The target is a Regulator of ribonuclease activity B domain-containing protein from Sphingomonadales.

Target sequence: MTSNPIPSERWNEVWAADLDVIRNLRGNGDNPEIPREIDVSFRGSLDALKRLQSSCENFGFDVQEFIEADEKGEPWLFLVRTQAADEESMRDLTMTYLQIEDSFGVECDGWGCVAQTEKE

Starting nanobody, numbered sequentially along the chain: EVQLVESGGGLVQPGGSLTLSCAASGFTSTIEFMAWYRQAPGKKRELVAGVEEDGYEFYMDSVKGRFTISRDNAKNSVYLQMNSLRAEDTAVYYCAAYVKTPVGRRFRYWGQGTLVTVSS

Predicted structure:
């Protein structure tokens, strides 16, 4: 499978938004070095999401939940992977889900995690 | 600084009732969707009930008729009235708030969770 380069404008917009979220986590006391589950969700055709579900291990993800029909009848796939939330790790997450969008013809509609404030 | 604080969990007998509360603070954007998720030991987190800003409600099948979600937009708070509780409802219950970023993606803020134990 050949992926296309991510356009610079697309990268800049998406990364700026994710970086803002990461900085807000830190400002609220998150320790970026503690691994946590980060959930990432995708929208798309049912067939595209099923293909992603079958291949998500190649990107380091497990399936958290696959809602085949939400409240509006639309499919919604939640993937999860455990990682730290430091800037370099999160740049990798952002790049990865943009590559998934291109490779599978799906749209990432968000991500989230539980803040980690423990010392270890 | 953004926070979600859950309360109202505890120990209850089968057939009993509990009300969970979640107060959201520090949000500058409109919260599109507020929801309750739960996670039992050894299981994945699952969506229990949700409510959109306009009041549209969603429930998983196993809780319909027993649980009622409600939302107070003025207080940025969401509530889950749980009636006719069963042992299988035992879980940590998490509040979630969904906001849009400037690029149309959602970030999911999670609370720390509140434990509900249904046991004789």

All structures and outcomes described here come from computed predictions rather than measurements.

## Variant 1: Thr101→Ser and Arg105→Ser

Both substitutions lie in the binder's CDR3 loop. Thr101 touches target Ala17, while Arg105 rests against target Tyr97 and Cys108, forms a salt bridge with Glu101 and sits near the like-charged Arg10. There is reason to expect that the pair makes binding weaker. The variant cannot be placed on the target with confidence, perhaps because serine is too short to keep these contacts.

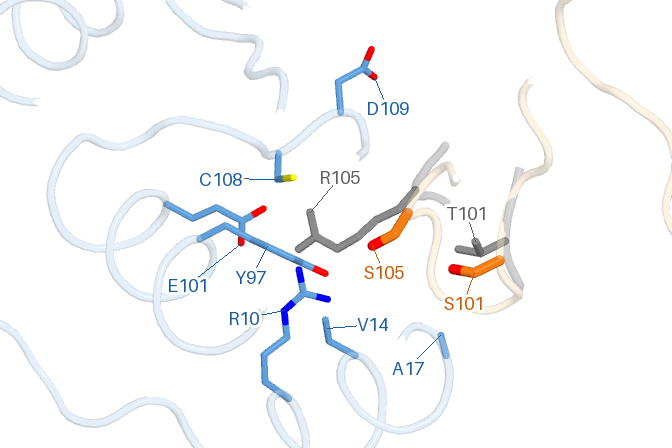
Thr101→Ser and Arg105→Ser near target Ala17, Tyr97 and Glu101, with old side chains gray, new ones orange and target residues blue. Dashes in these pictures mark polar contacts in a single prediction; only those that persist from model to model count as bonds in the text.

## Variant 2: Val103→His and Arg105→Met

Binder Val103, also in CDR3, touches target Glu13 and is replaced along with Arg105. When these substitutions enter the parent sequence, predicted binding holds roughly steady, and neither is kept. His103 meets target Ala17, and Met105 stays against Tyr97 and Cys108 without the salt bridge. A long, flexible side chain may thus do much of arginine's work, though the two changes could offset each other.

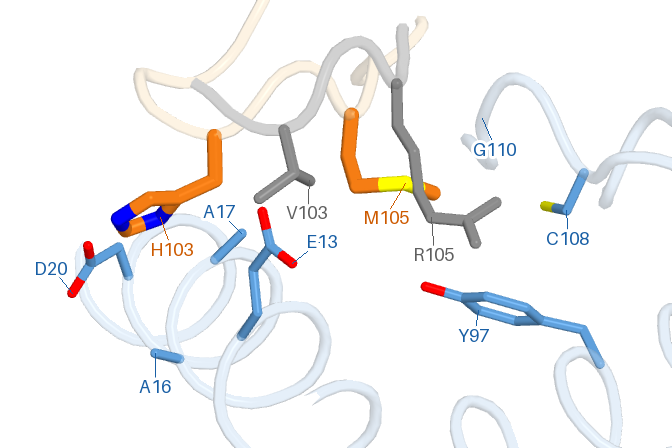
Val103→His and Arg105→Met near target Glu13, Ala17, Tyr97 and Cys108.

## Variant 3: Arg105→Leu and Arg108→Tyr

Arg105 now changes together with a second CDR3 arginine. Binder Arg108 forms a salt bridge with target Asp39, hydrogen-bonds to Ser41 and the Gly110 backbone, and pairs backbone to backbone with Trp111. The double substitution appears to impair modelled binding. No reliable complex emerges, and either lost arginine could be responsible.

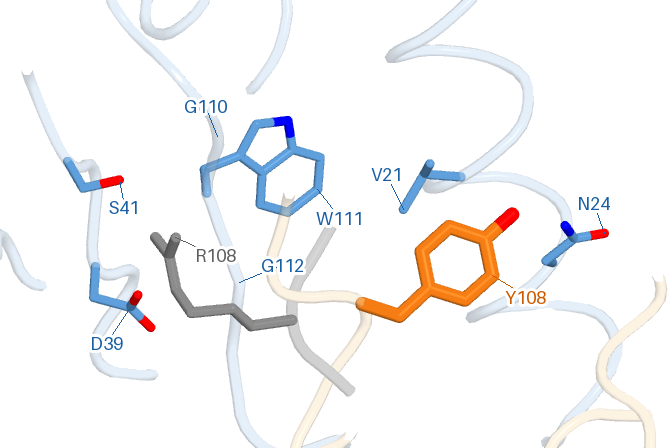
Arg108→Tyr, laid onto the parent's pose, near target Asp39, Ser41 and Trp111.

## Variant 4: Tyr98→Pro and Arg108→His

Binder Tyr98, early in CDR3, lies against target Trp76. When it becomes proline and Arg108 becomes histidine, contact with the target is expected to weaken. The binding geometry is uncertain. Proline may distort the base of the loop, and histidine probably lacks the reach and charge to pair with target Asp39.

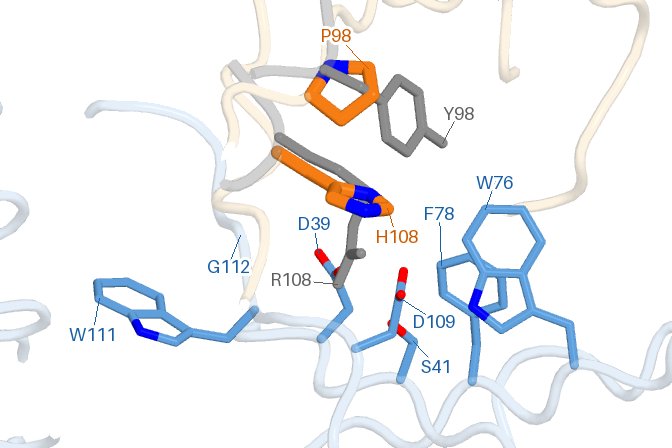
Tyr98→Pro and Arg108→His near target Asp39, Ser41 and Trp76.

## Variant 5: Arg108→Trp

Here binder Arg108, the partner of target Asp39 and Ser41, changes alone. There is reason to expect that tryptophan makes binding weaker. The prediction settles on no clear arrangement. A bulky, neutral ring presumably cannot replace a positive group that donates several hydrogen bonds.

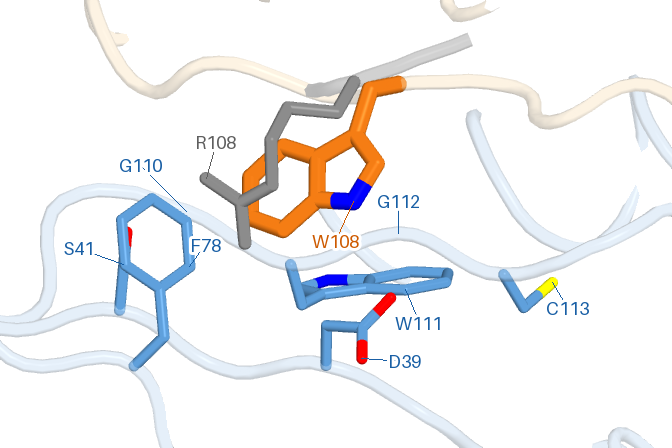
Arg108→Trp near target Asp39, Ser41 and Phe78.

## Variant 6: Arg105→Tyr

Tyrosine replaces the binder arginine that runs alongside target Tyr97 and Cys108. When it is introduced into the parent sequence, predicted binding declines. Its contacts cannot be assigned reliably, but a rigid ring may fit poorly where a flexible chain lay.

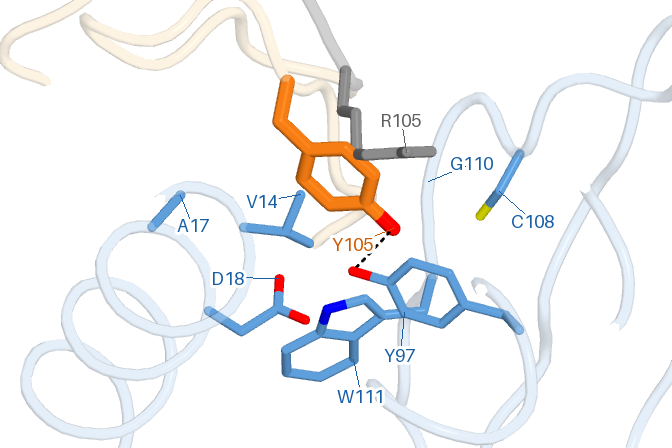
Arg105→Tyr near target Val14, Tyr97 and Cys108.

## Variant 7: Arg105→Ser

Binder Arg105, which reaches target Tyr97 and Glu101, is shortened with Thr101 left intact. Serine appears to impair computed binding, again leaving the nanobody's placement in doubt. This substitution alone could therefore account for variant 1, plausibly through lost side-chain length.

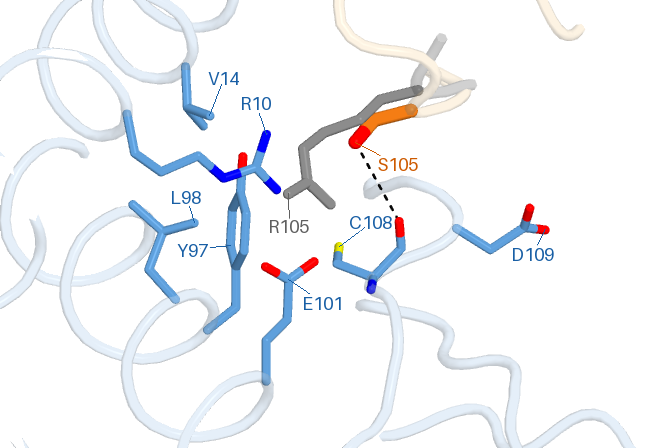
Arg105→Ser near target Tyr97, Glu101 and Cys108.

## Variant 8: Phe107→His

Binder Phe107, in CDR3, makes nonpolar contact with target Val21 and Trp111. When histidine takes its place, modelled contact with the target strengthens. His107 keeps Val21 and now touches Asp18, while the backbone of binder Val2 gains a hydrogen bond to target Asn24. A smaller, polar ring probably suits a patch where an acid borders hydrophobic residues. His107 joins the parent sequence.

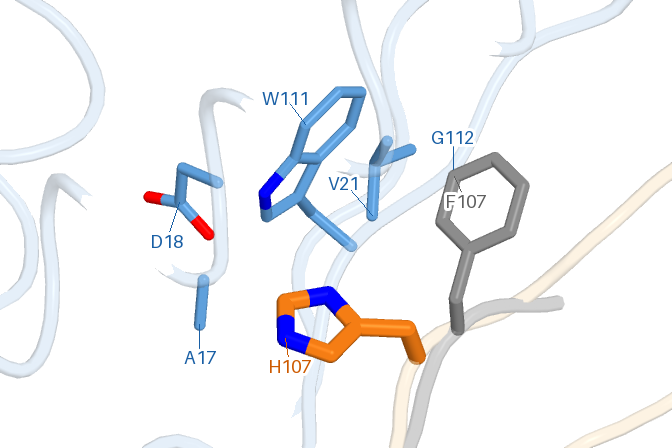
Phe107→His near target Asp18, Val21 and Trp111.

## Variant 9: Arg108→Trp beside His107

In the new parent sequence, binder Arg108 still bonds with target Asp39, Ser41, Gly110 and Trp111. There is reason to expect that tryptophan makes binding much weaker. No dependable complex is found, suggesting that His107 cannot compensate for losing arginine's polar network.

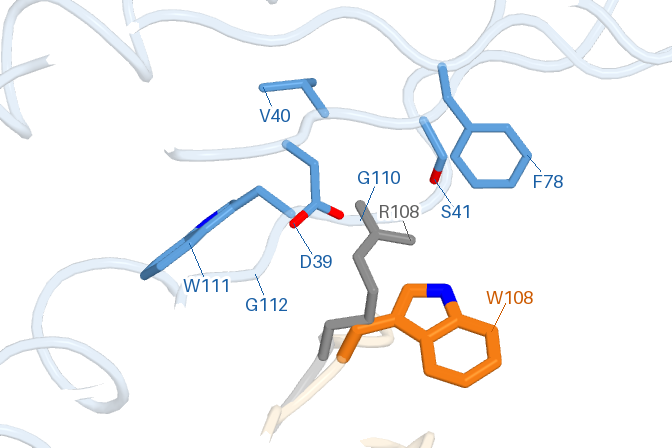
Arg108→Trp near target Asp39, Ser41 and Gly110.

## Variant 10: His107→Tyr and Arg108→Trp

Binder His107, next to target Asp18 and Val21, becomes tyrosine as Arg108 becomes tryptophan. When both enter the parent sequence, predicted binding declines sharply and the interface is unresolved. Tryptophan alone already causes a large decline, so little can be learned about tyrosine.

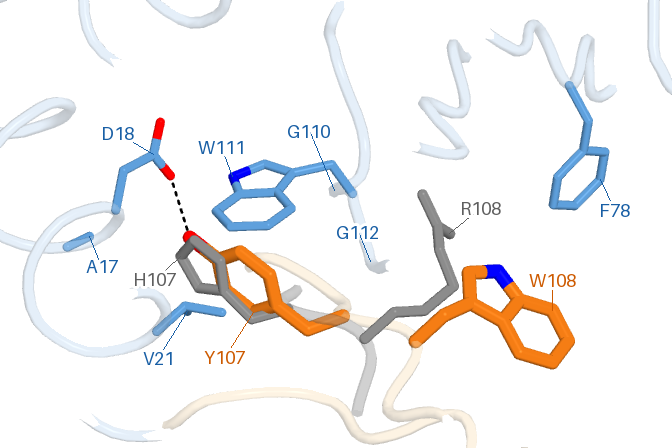
His107→Tyr and Arg108→Trp near target Asp18, Val21 and Trp111.

## Variant 11: Arg105→Glu

Binder Arg105 now touches target Val14 and Cys108, hydrogen-bonds to Tyr97 and pairs with Glu101. Reversing its charge appears to impair predicted binding. Glu105 only grazes target Ala17. Target Arg10 might attract an acid, but lost packing and repulsion from Glu101 probably outweigh that benefit.

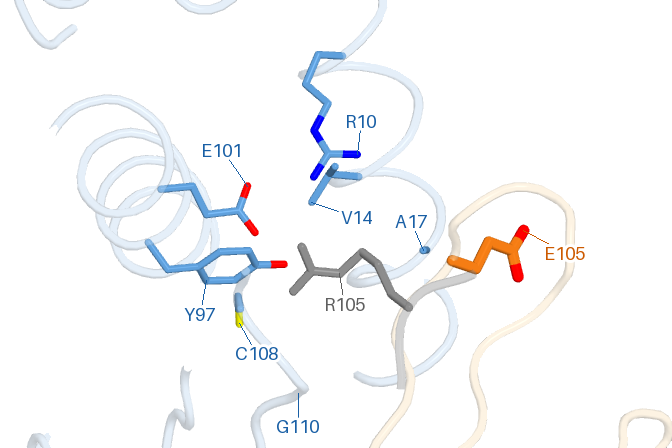
Arg105→Glu near target Arg10, Ala17, Tyr97 and Glu101.

## Variant 12: Val103→Leu

Binder Val103, against target Glu13, grows by one carbon. When this substitution is applied, contact with the target is expected to weaken. Leu103 meets target Ala17 instead, and binder Arg105 loses both its salt bridge with Glu101 and its closeness to Arg10. Leucine may shift the loop, although His103 also reached Ala17 in variant 2 without a net penalty.

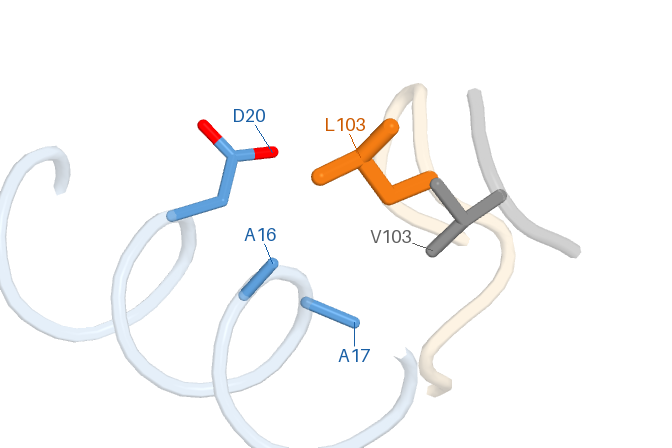
Val103→Leu near target Ala16, Ala17 and Asp20, with the old binder laid onto the new pose.

## Variant 13: Tyr98→Arg and Arg105→Gln

Binder Tyr98 leans on target Trp76, and Arg105 lies near both Glu101 and Arg10 of the target. There is reason to expect that these two substitutions make binding much stronger.

Arg98 forms a salt bridge with target Asp109, while Gln105 fits against Val14 and Ala17 and keeps the hydrogen bond to Tyr97. The binder's framework also engages: Gln3 hydrogen-bonds to target Asn28, Tyr37 meets target Phe78, and Arg45 meets target Gln64. The likely benefit is that positive charge leaves the neighborhood of Arg10 and appears beside an acid, but neither substitution can be credited alone. Both join His107 in the parent sequence.

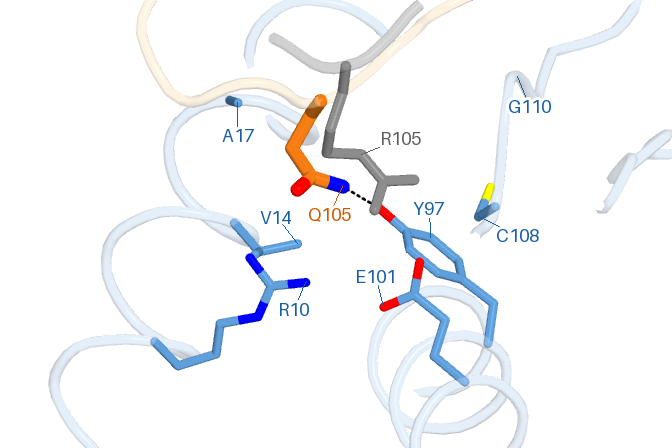
Arg105→Gln near target Arg10, Val14, Ala17 and Tyr97.

## Variant 14: Tyr109→Asn

Binder Tyr109, at the end of CDR3, rests on target Asn24. When asparagine is introduced, predicted binding declines. Asn109 makes no stable contact, and binder His107 loses the hydrogen bond it makes to target Asp18 in the parent sequence, although binder Val2 now packs against Asn24. The tyrosine ring may help seat the loop against this target helix.

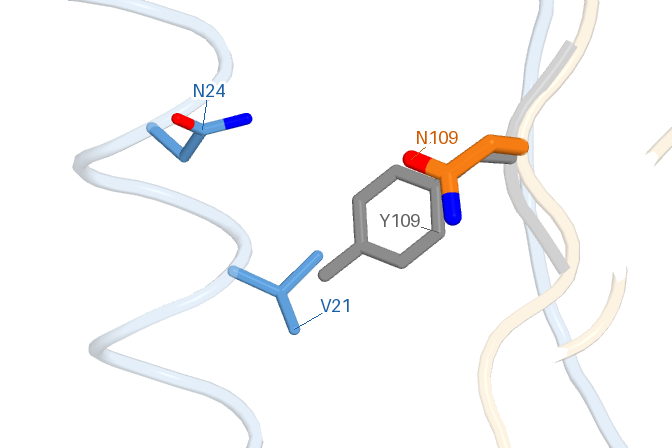
Tyr109→Asn near target Val21 and Asn24.

## Variant 15: Arg98→Lys and Arg108→Tyr

Binder Arg98 and Arg108 pair with target Asp109 and Asp39, respectively. Replacing both appears to impair modelled binding severely. Lys98 retains its salt bridge. Tyr108 keeps the backbone bond with target Trp111 but loses the polar links to Asp39, Ser41 and Gly110, making it the likelier cause. New salt bridges from binder Arg45 to Asp39 and from binder Arg106 to Asp109 do not make up the difference.

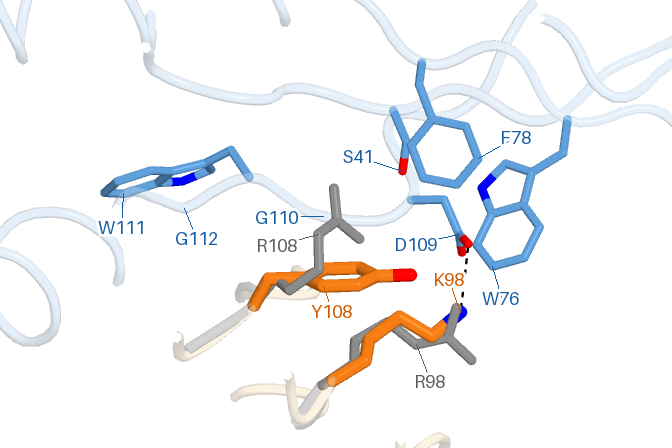
Arg98→Lys and Arg108→Tyr near target Ser41, Asp109 and Trp111.

## Variant 16: Tyr109→Ala

Alanine removes the binder ring that contacts target Asn24. When this substitution is applied, contact with the target is expected to weaken greatly. Ala109 finds no lasting partner, and binder Val2 loses its backbone hydrogen bonds to target Asn24 and Asn28. Together with variant 14, this suggests that Tyr109 supports neighboring contacts as well as its own.

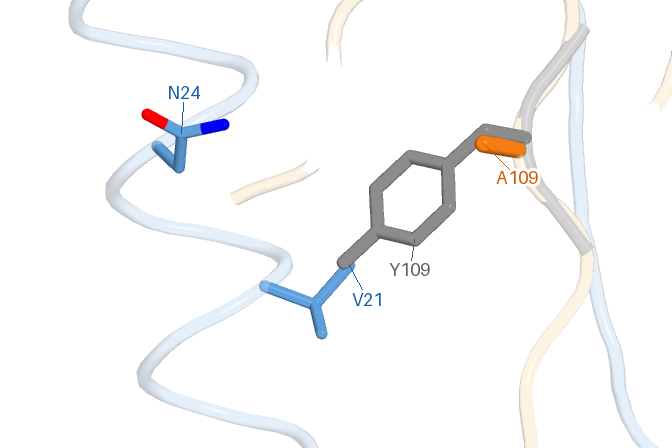
Tyr109→Ala near target Val21 and Asn24.

## Variant 17: Phe58→Arg and His107→Leu

Binder Phe58, in CDR2, lies against target Ile67, Asp70 and Glu71. His107 touches target Ala17, Val21 and Trp111 and hydrogen-bonds to Asp18. There is reason to expect that the two substitutions make binding much weaker.

Arg58 turns to target Trp76 and the Glu74 backbone, and Leu107 keeps only Ala17 and Val21. Binder Arg45 and Tyr56 gain polar contacts, but Val2 and Gln3 lose their hydrogen bonds to target Asn28. The loss of phenylalanine's packing, of histidine's hydrogen bond, or of both could explain the decline.

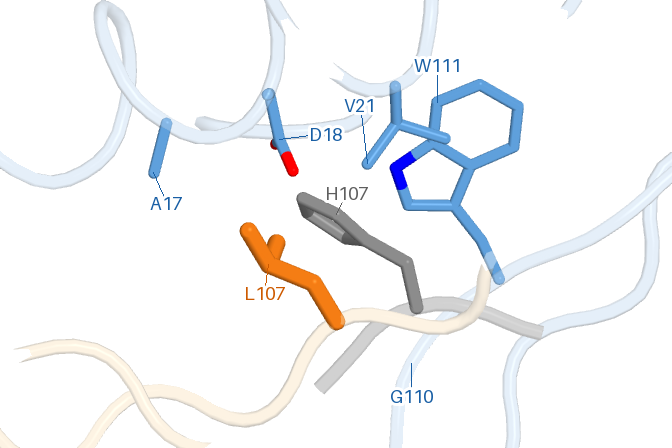
His107→Leu near target Ala17, Asp18 and Val21.

## What the predictions favor

The best design overall is variant 13, carrying Tyr98→Arg, Arg105→Gln and Phe107→His. Its interface is modelled with confidence, and its predicted binding is far better than that of the starting nanobody.

Final sequence: EVQLVESGGGLVQPGGSLTLSCAASGFTSTIEFMAWYRQAPGKKRELVAGVEEDGYEFYMDSVKGRFTISRDNAKNSVYLQMNSLRAEDTAVYYCAARVKTPVGQRHRYWGQGTLVTVSS

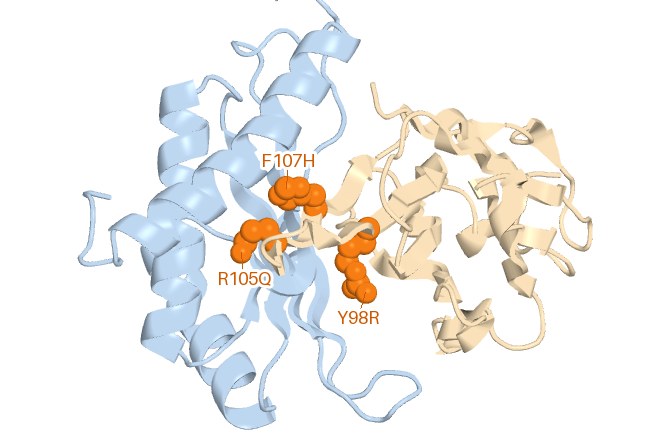
The final complex, with the target pale blue, the binder pale orange and the side chains that differ from the start as orange spheres.

The predictions favor an interface centered on CDR3. Binder position 108 calls for arginine, which engages target Asp39, Ser41 and Gly110. Position 107 prefers histidine, a compact polar ring that serves both target Asp18 and Val21, and position 109 prefers tyrosine against target Asn24. Arginine at 98, facing target Asp109, is favored in combination with neutral glutamine at 105, bonded to target Tyr97. Around this core, the best design keeps Val103, Phe58 and framework contacts from its N-terminus and Trp110.

The predictions argue against aromatic replacements at 108, small side chains at 109, leucine at 103, and serine, tyrosine or glutamate at 105. Positive charge appears most useful where it meets target Asp39 or Asp109, and dispensable near target Arg10.